Client: The target is a DUF4123 domain-containing protein from Xanthomonas oryzae: MRYYAVIDSAQRPHFHERLDRLGAAYCSLFDQQAEESLTEIAPLLVACDRADPTSRLALELERLGAAKPAVSYIGSALPMQDLACHFRAFHLVKVPAEQGERDMLLRWYDTRILPVWLQLLTAEQKAVFTAGIEQWHYFDRFGDVQPLPLPGPLAAGL

My starting design is a 66-residue minibinder: GRIVVHLSREKTIKFLEDSAKYLKKNGDLEDAKIVEKITKAYKKGEEPFPKPSKDIPNGFFLKLLN

Predicted complex (target, then binder):
């Protein structure tokens, strides 16, 4: 099991600079996307060790999550590059407009709307969105950590 | 690689309305008002969605790509 955080840095612009100073391993989820020039607000995938809650990285993530609905914690067997590739695939949503479909950026990583988005998805779409993810917790608007319900009979009861 | 979720008009409106209700329930009243305005404009056949930018309010979750 590998542990990650997803950070909505639009709610804390320039958070990648703090990760740089901490020496954290991270990547932008806007890399190879149309938004890649928006480095100050790009969603970030951060490798983290949940076994050491007293590390400087762990404390910074807790501090941010307590203050803003901008942090998820993820457990997955996937390596960072595979998990990043997975998440990059879900930024695009097609929405009907008067003259055809429009391509939309979905900010699923904003934890104010993450549970709403998940409930909107069909069972198949939810299984694809959460594929390879075994644990997903997020800071809610009050700074409390909530589980995101994941599909599957074995995961649902844990 | 892209995995594309196609929303119907009905699902788009539901997502916007459910998001506004969730924001209100949790006391995010200013963000809820923004979402409600966007929902109303979308129902009228407008394209009310902003583009991604560092200057756009934090609470908005669907942004026009191009």

How does it sit?

Consultant: Its opening loop pairs with the backbone of target Lys94, and its closing strand with that of target Leu105. Between these stretches, its first helix lies against target Val116, Trp117 and Leu120. All structures and outcomes here come from a prediction model rather than measurement, so real binding may differ.

Client: Binder Arg2 rests on target Leu92. What about Arg2 to Ser?

Consultant: Predicted affinity holds level, so the parent sequence stays. Serine finds no steady partner, suggesting the Leu92 contact matters little.

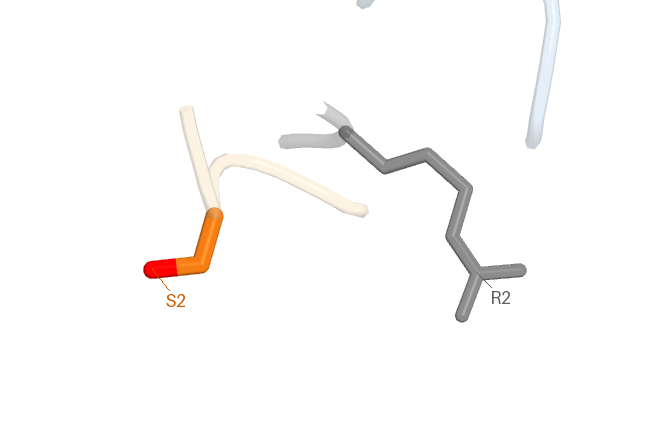
Arg2 to Ser, overlaid with the old side chain gray and the new orange; target residues, blue in close-ups, are too distant to appear. Dashes in these pictures mark polar contacts in a single prediction; the discussion ignores those that don't recur across predictions.

Client: Ile3 to Asn, Leu7 to Ile and Leu23 to Met? Those residues touch target Ala89, Phe90 and Val128; Val93, Lys94 and Trp117; and Arg112, respectively.

Consultant: Predicted affinity falls sharply, and the variant is dropped. No reliable pose emerges, and the three changes cannot be separated.

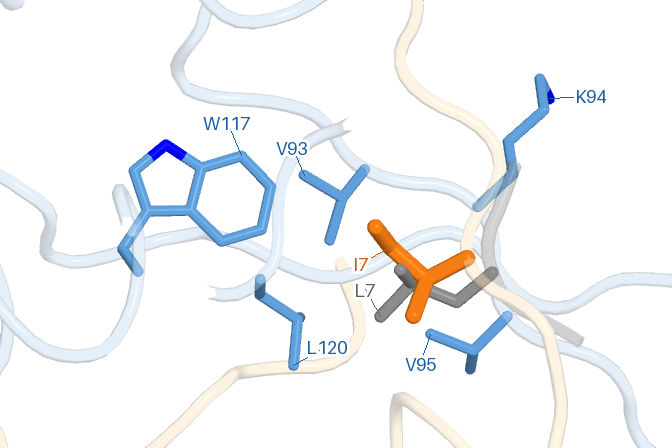
Leu7 to Ile beside target Val93, Lys94 and Trp117.

Client: Phe15 sits against target Leu106, Val116, Trp117 and Leu120. Phe15 to Tyr?

Consultant: That is expected to reduce affinity, so phenylalanine stays. Tyrosine loses Leu106 while keeping the others; its hydroxyl probably suits this greasy patch poorly.

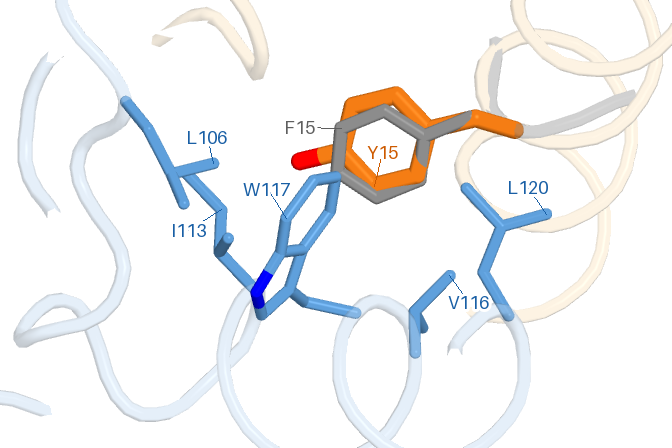
Phe15 to Tyr among target Leu106, Val116, Trp117 and Leu120.

Client: And Leu62 to Arg, where the strand meets target Met104 and Leu106?

Consultant: A large fall in predicted affinity rules it out. Arginine contacts target Leu105 instead, while binder Phe61 loses its backbone bond to target Arg107. The charge likely disrupts hydrophobic packing and shifts the strand.

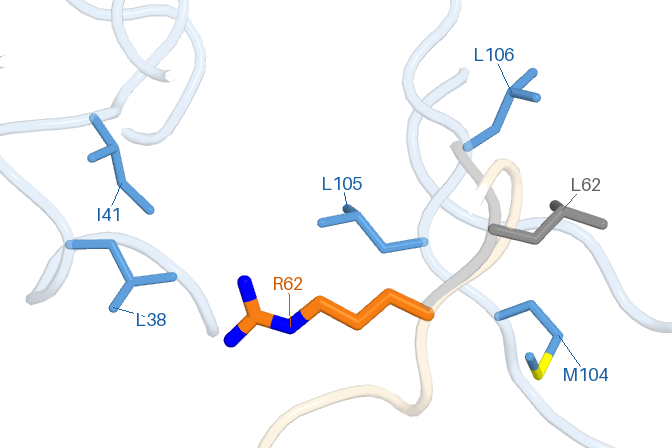
Leu62 to Arg near target Met104, Leu105 and Leu106.

Client: Back on the patch around target Trp117, what about Phe15 to His?

Consultant: It is expected to reduce affinity greatly and is discarded. The binder has no dependable placement. Together with tyrosine, this suggests the site prefers a nonpolar ring.

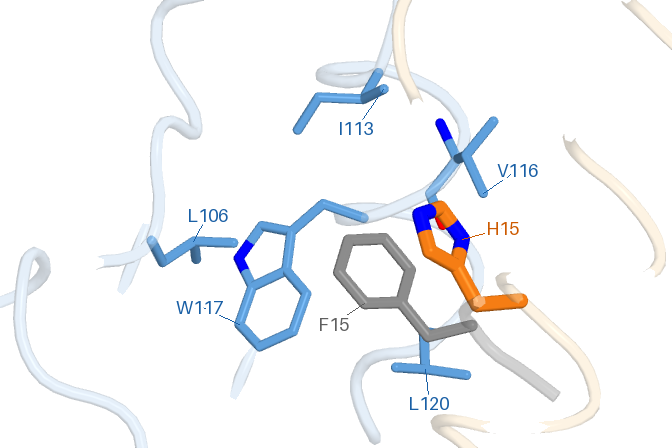
Phe15 to His, overlaid on the parent pose near target Leu106 and Trp117.

Client: Val5 touches target Trp117 and bonds to the Lys94 backbone. Val5 to Phe?

Consultant: Predicted affinity rises, making this the parent sequence. The ring keeps both contacts and reaches target Phe90, Gln125 and Phe129, probably filling space that valine leaves empty.

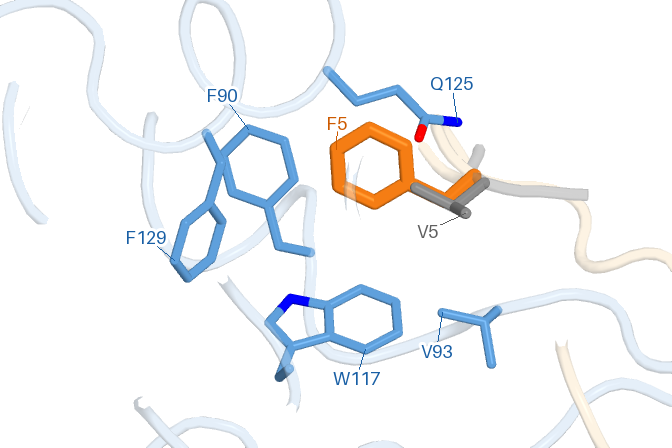
Val5 to Phe among target Phe90, Trp117, Gln125 and Phe129.

Client: From there, Phe5 to Met, Ser8 to Trp and Lys54 to Leu? Ser8 grazes target Pro96, and Lys54 forms a salt bridge with target Glu40.

Consultant: The set is expected to reduce affinity severely and is left behind. Without a trustworthy pose, no single change can be blamed.

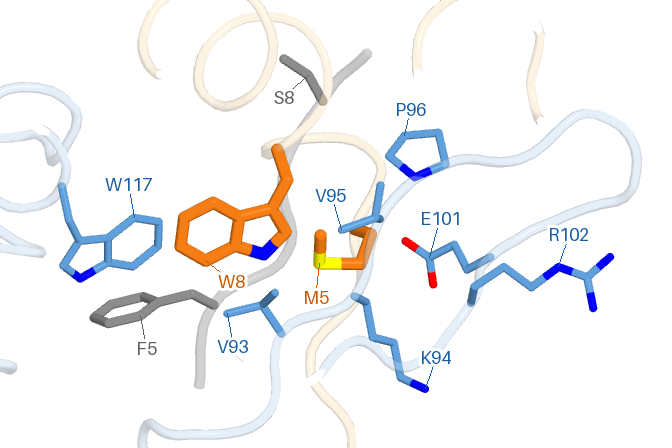
Phe5 to Met and Ser8 to Trp, overlaid on the parent pose near target Pro96 and Trp117.

Client: Arg9 only brushes target Pro96. Arg9 to Leu?

Consultant: Predicted affinity falls steeply, so arginine remains. Leucine brushes Pro96 just as lightly. Some contacts shift elsewhere, but they don't explain so large a loss.

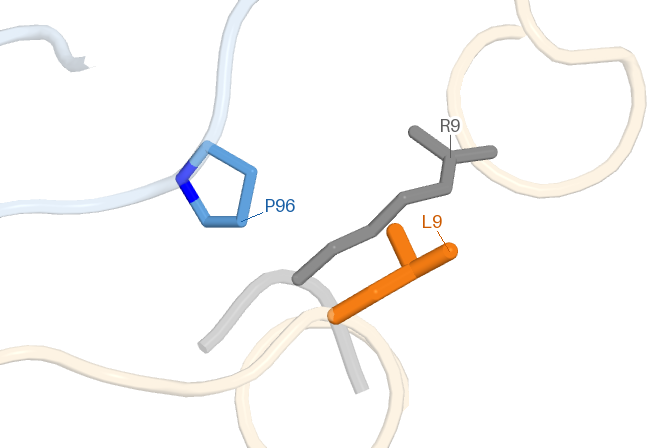
Arg9 to Leu beside target Pro96.

Client: Arg2 to Lys, Gly45 to Asp and Asn58 to Arg? Arg2 now skims target Leu92, Gly45 skims target Glu98, and Asn58 contacts target Gln11, Arg107 and Arg112.

Consultant: Predicted affinity is essentially unchanged, and the parent sequence stands. Lys2 hydrogen-bonds to target Gln33 and Asp45 meets target Glu98, but Arg58 approaches the positive target Lys68 and Arg112. Gains and repulsion may cancel.

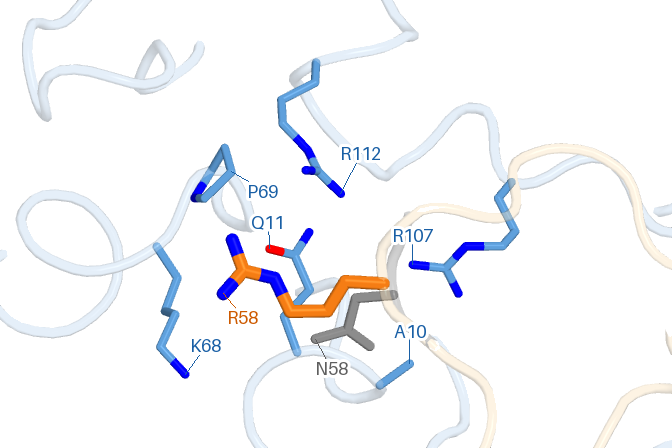
Asn58 to Arg near target Lys68, Arg107 and Arg112.

Client: Gly1 to Leu, Leu7 to Phe and Ser19 to Glu? Gly1 grazes target Ala89, Leu7 contacts target Lys94 and Trp117, and Ser19 grazes target Ile113 and Val116.

Consultant: Predicted affinity falls far, so none is kept. Phe7 adds target Val93, Val95 and Leu120, yet may crowd them, while Glu19 puts a charge against target Val116. Either could be responsible.

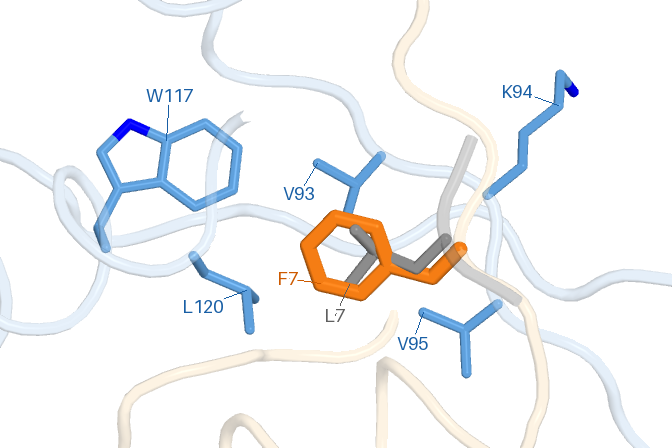
Leu7 to Phe among target Val93, Val95, Trp117 and Leu120.

Client: Pro52, in a loop, has no steady partner in this parent sequence. Pro52 to Leu?

Consultant: This is expected to enhance affinity and is carried forward. Leucine lies against target Glu35 and Leu38, plausibly giving the loop a hydrophobic foothold.

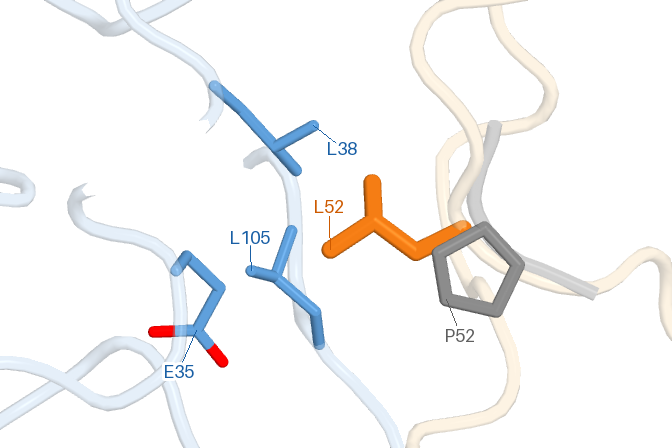
Pro52 to Leu beside target Glu35, Leu38 and Leu105.

Client: Val4 leans on target Leu92 and Lys94. Val4 to Ser?

Consultant: Predicted affinity barely moves, and valine stays. Serine keeps only Leu92, so side-chain packing against Lys94 seems dispensable here.

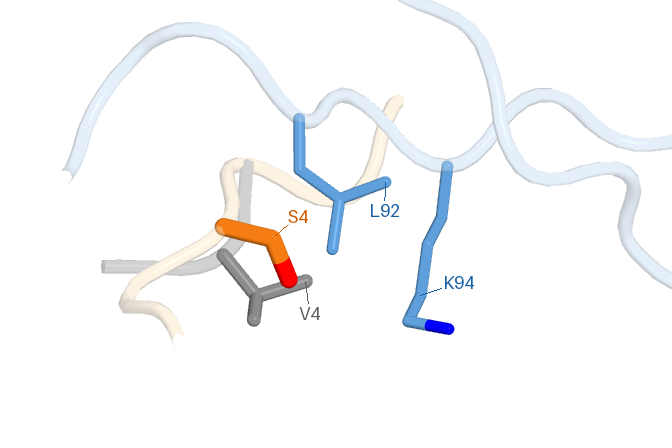
Val4 to Ser beside target Leu92 and Lys94.

Client: Arg2 to Tyr, Glu47 to Ile and Lys63 to Ile? Arg2 touches target Leu92, Glu47 touches target Ala97 and salt-bridges to Arg102, and Lys63 bonds to the target's Leu105 backbone beside Arg107.

Consultant: Predicted affinity rises, and all three join the parent sequence. Tyr2 hardly reaches Leu92, Ile47 keeps only Ala97, and Ile63 adds packing against Leu105. Binder Ile56 also settles onto target Ala10, Ile41 and Arg107. Removing a positive charge beside Arg107 may help, though no change is isolated.

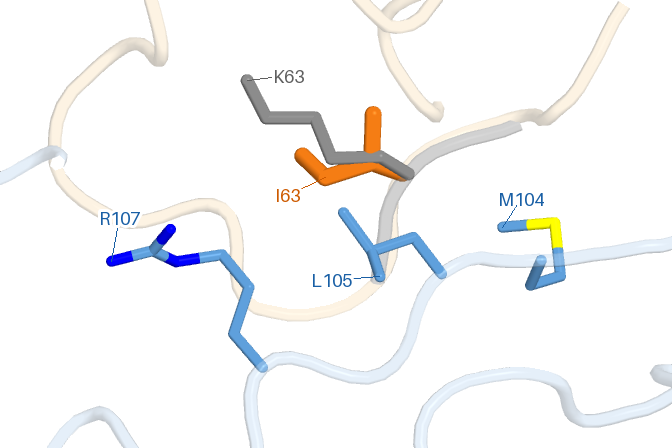
Lys63 to Ile near target Met104, Leu105 and Arg107.

Client: Asn58 now just grazes target Arg112. Asn58 to Thr?

Consultant: Expected affinity is about the same, so asparagine remains. Threonine hydrogen-bonds to Arg112, but such a bond may merely replace one with water.

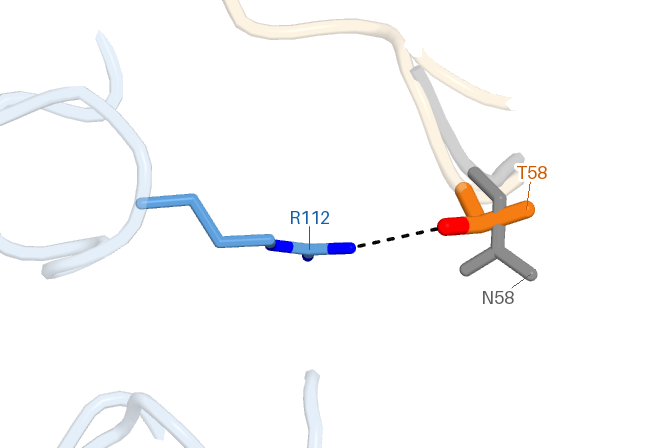
Asn58 to Thr beside target Arg112.

Client: What about Lys54 to Ala, where lysine rests on target Glu40?

Consultant: No real shift in affinity is predicted, and lysine stays. Alanine only skims target Leu38 and Ile41, suggesting the Glu40 contact contributes little.

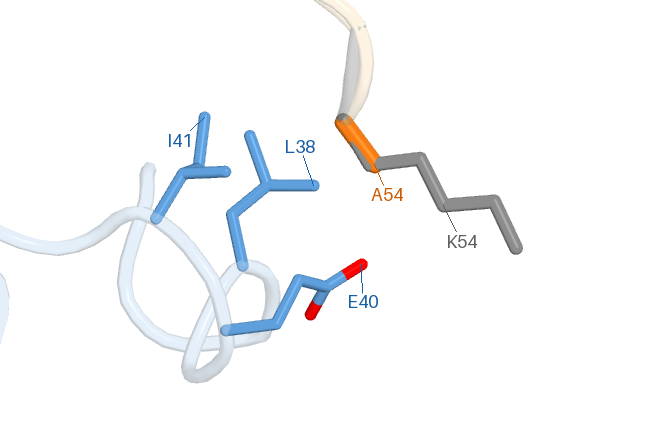
Lys54 to Ala near target Leu38, Glu40 and Ile41.

Client: Phe5 to Met, Tyr22 to Phe and Lys54 to Ser? Those residues touch target Phe90, Trp117, Leu121 and Gln125; Arg112, Pro115 and Val116; and Glu40, respectively.

Consultant: Predicted affinity holds steady, leaving the parent sequence in place. Met5 loses only Phe90, and the other two keep their partners. Methionine looks tolerable here, so its earlier companions, Trp8 and Leu54, become likelier causes of that variant's loss.

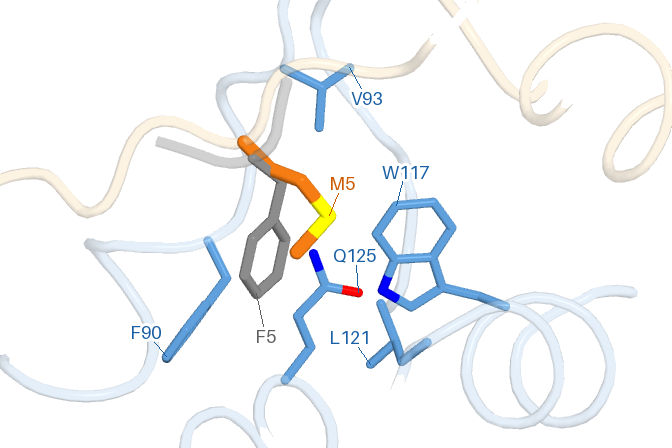
Phe5 to Met among target Phe90, Trp117, Leu121 and Gln125.

Client: Lys11 to Asn, Tyr42 to Lys and Phe60 to Tyr? Lys11 hydrogen-bonds to target Leu120, Tyr42 contacts target Val95 and Pro96, and Phe60 brushes target Arg107.

Consultant: These leave predicted affinity much as it is and aren't adopted. Asn11 only grazes Leu120, and Tyr60 still brushes Arg107. Lys42 keeps the bond to Pro96's backbone but loses Val95, which binder Leu7 picks up, perhaps compensating.

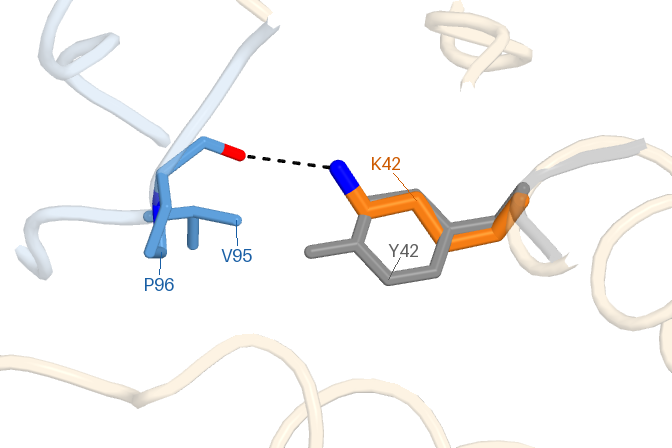
Tyr42 to Lys beside target Val95 and Pro96.

Client: Leu7 touches target Trp117 and pairs with the Lys94 backbone. Leu7 to Arg?

Consultant: Expected affinity falls drastically, so leucine stays. No credible pose remains, probably because the charge would be buried among hydrophobic side chains.

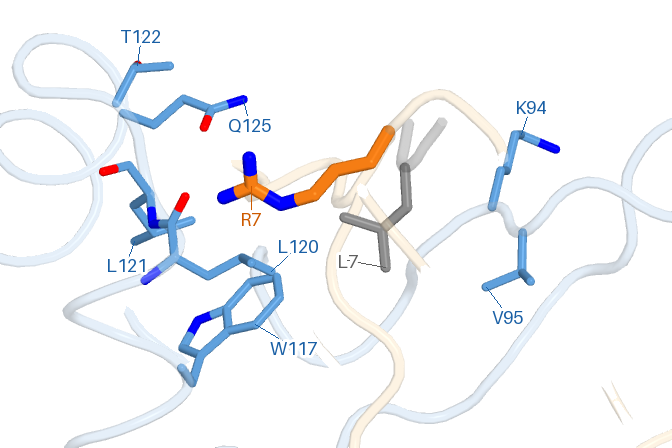
Leu7 to Arg, overlaid on the parent pose near target Val95, Trp117 and Leu120.

Client: Which design comes out best?

Consultant: The one carrying Arg2 to Tyr, Val5 to Phe, Glu47 to Ile, Pro52 to Leu and Lys63 to Ile. Its predicted affinity is far above the starting design's, with a confidently modelled interface.

Its sequence is: GYIVFHLSREKTIKFLEDSAKYLKKNGDLEDAKIVEKITKAYKKGEIPFPKLSKDIPNGFFLILLN

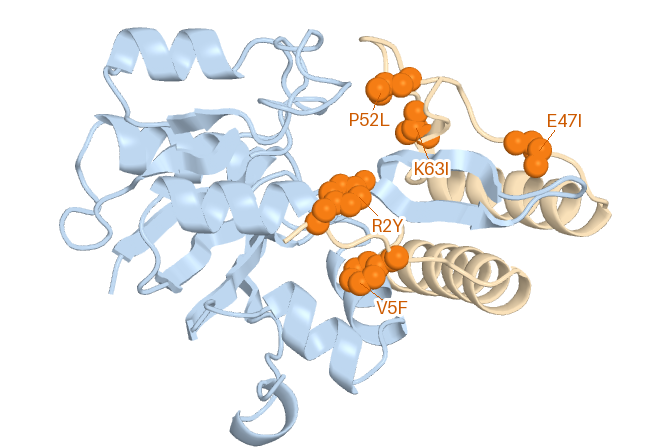
The final complex, target pale blue and binder pale orange, with changed side chains as orange spheres.

Client: So what does this target want from a binder?

Consultant: The predictions favor nonpolar side chains around target Trp117: a large one at binder position 5, phenylalanine at 15 and leucine at 7. Every variant replacing Leu7 fares much worse, although only arginine is tried alone.

They also favor a hydrophobic strand paired with target residues 103 to 107, with binder Leu62 against target Met104 and Leu106. Leucine at binder position 52 adds a foothold by target Leu38, while the isoleucines at 47 and 63 are supported only as part of a group.

Binder positions 2, 4, 54 and 58 look permissive. The changes to avoid are polar rings at 15, arginine at 7 or 62, and, for reasons the contacts leave unclear, leucine in place of Arg9.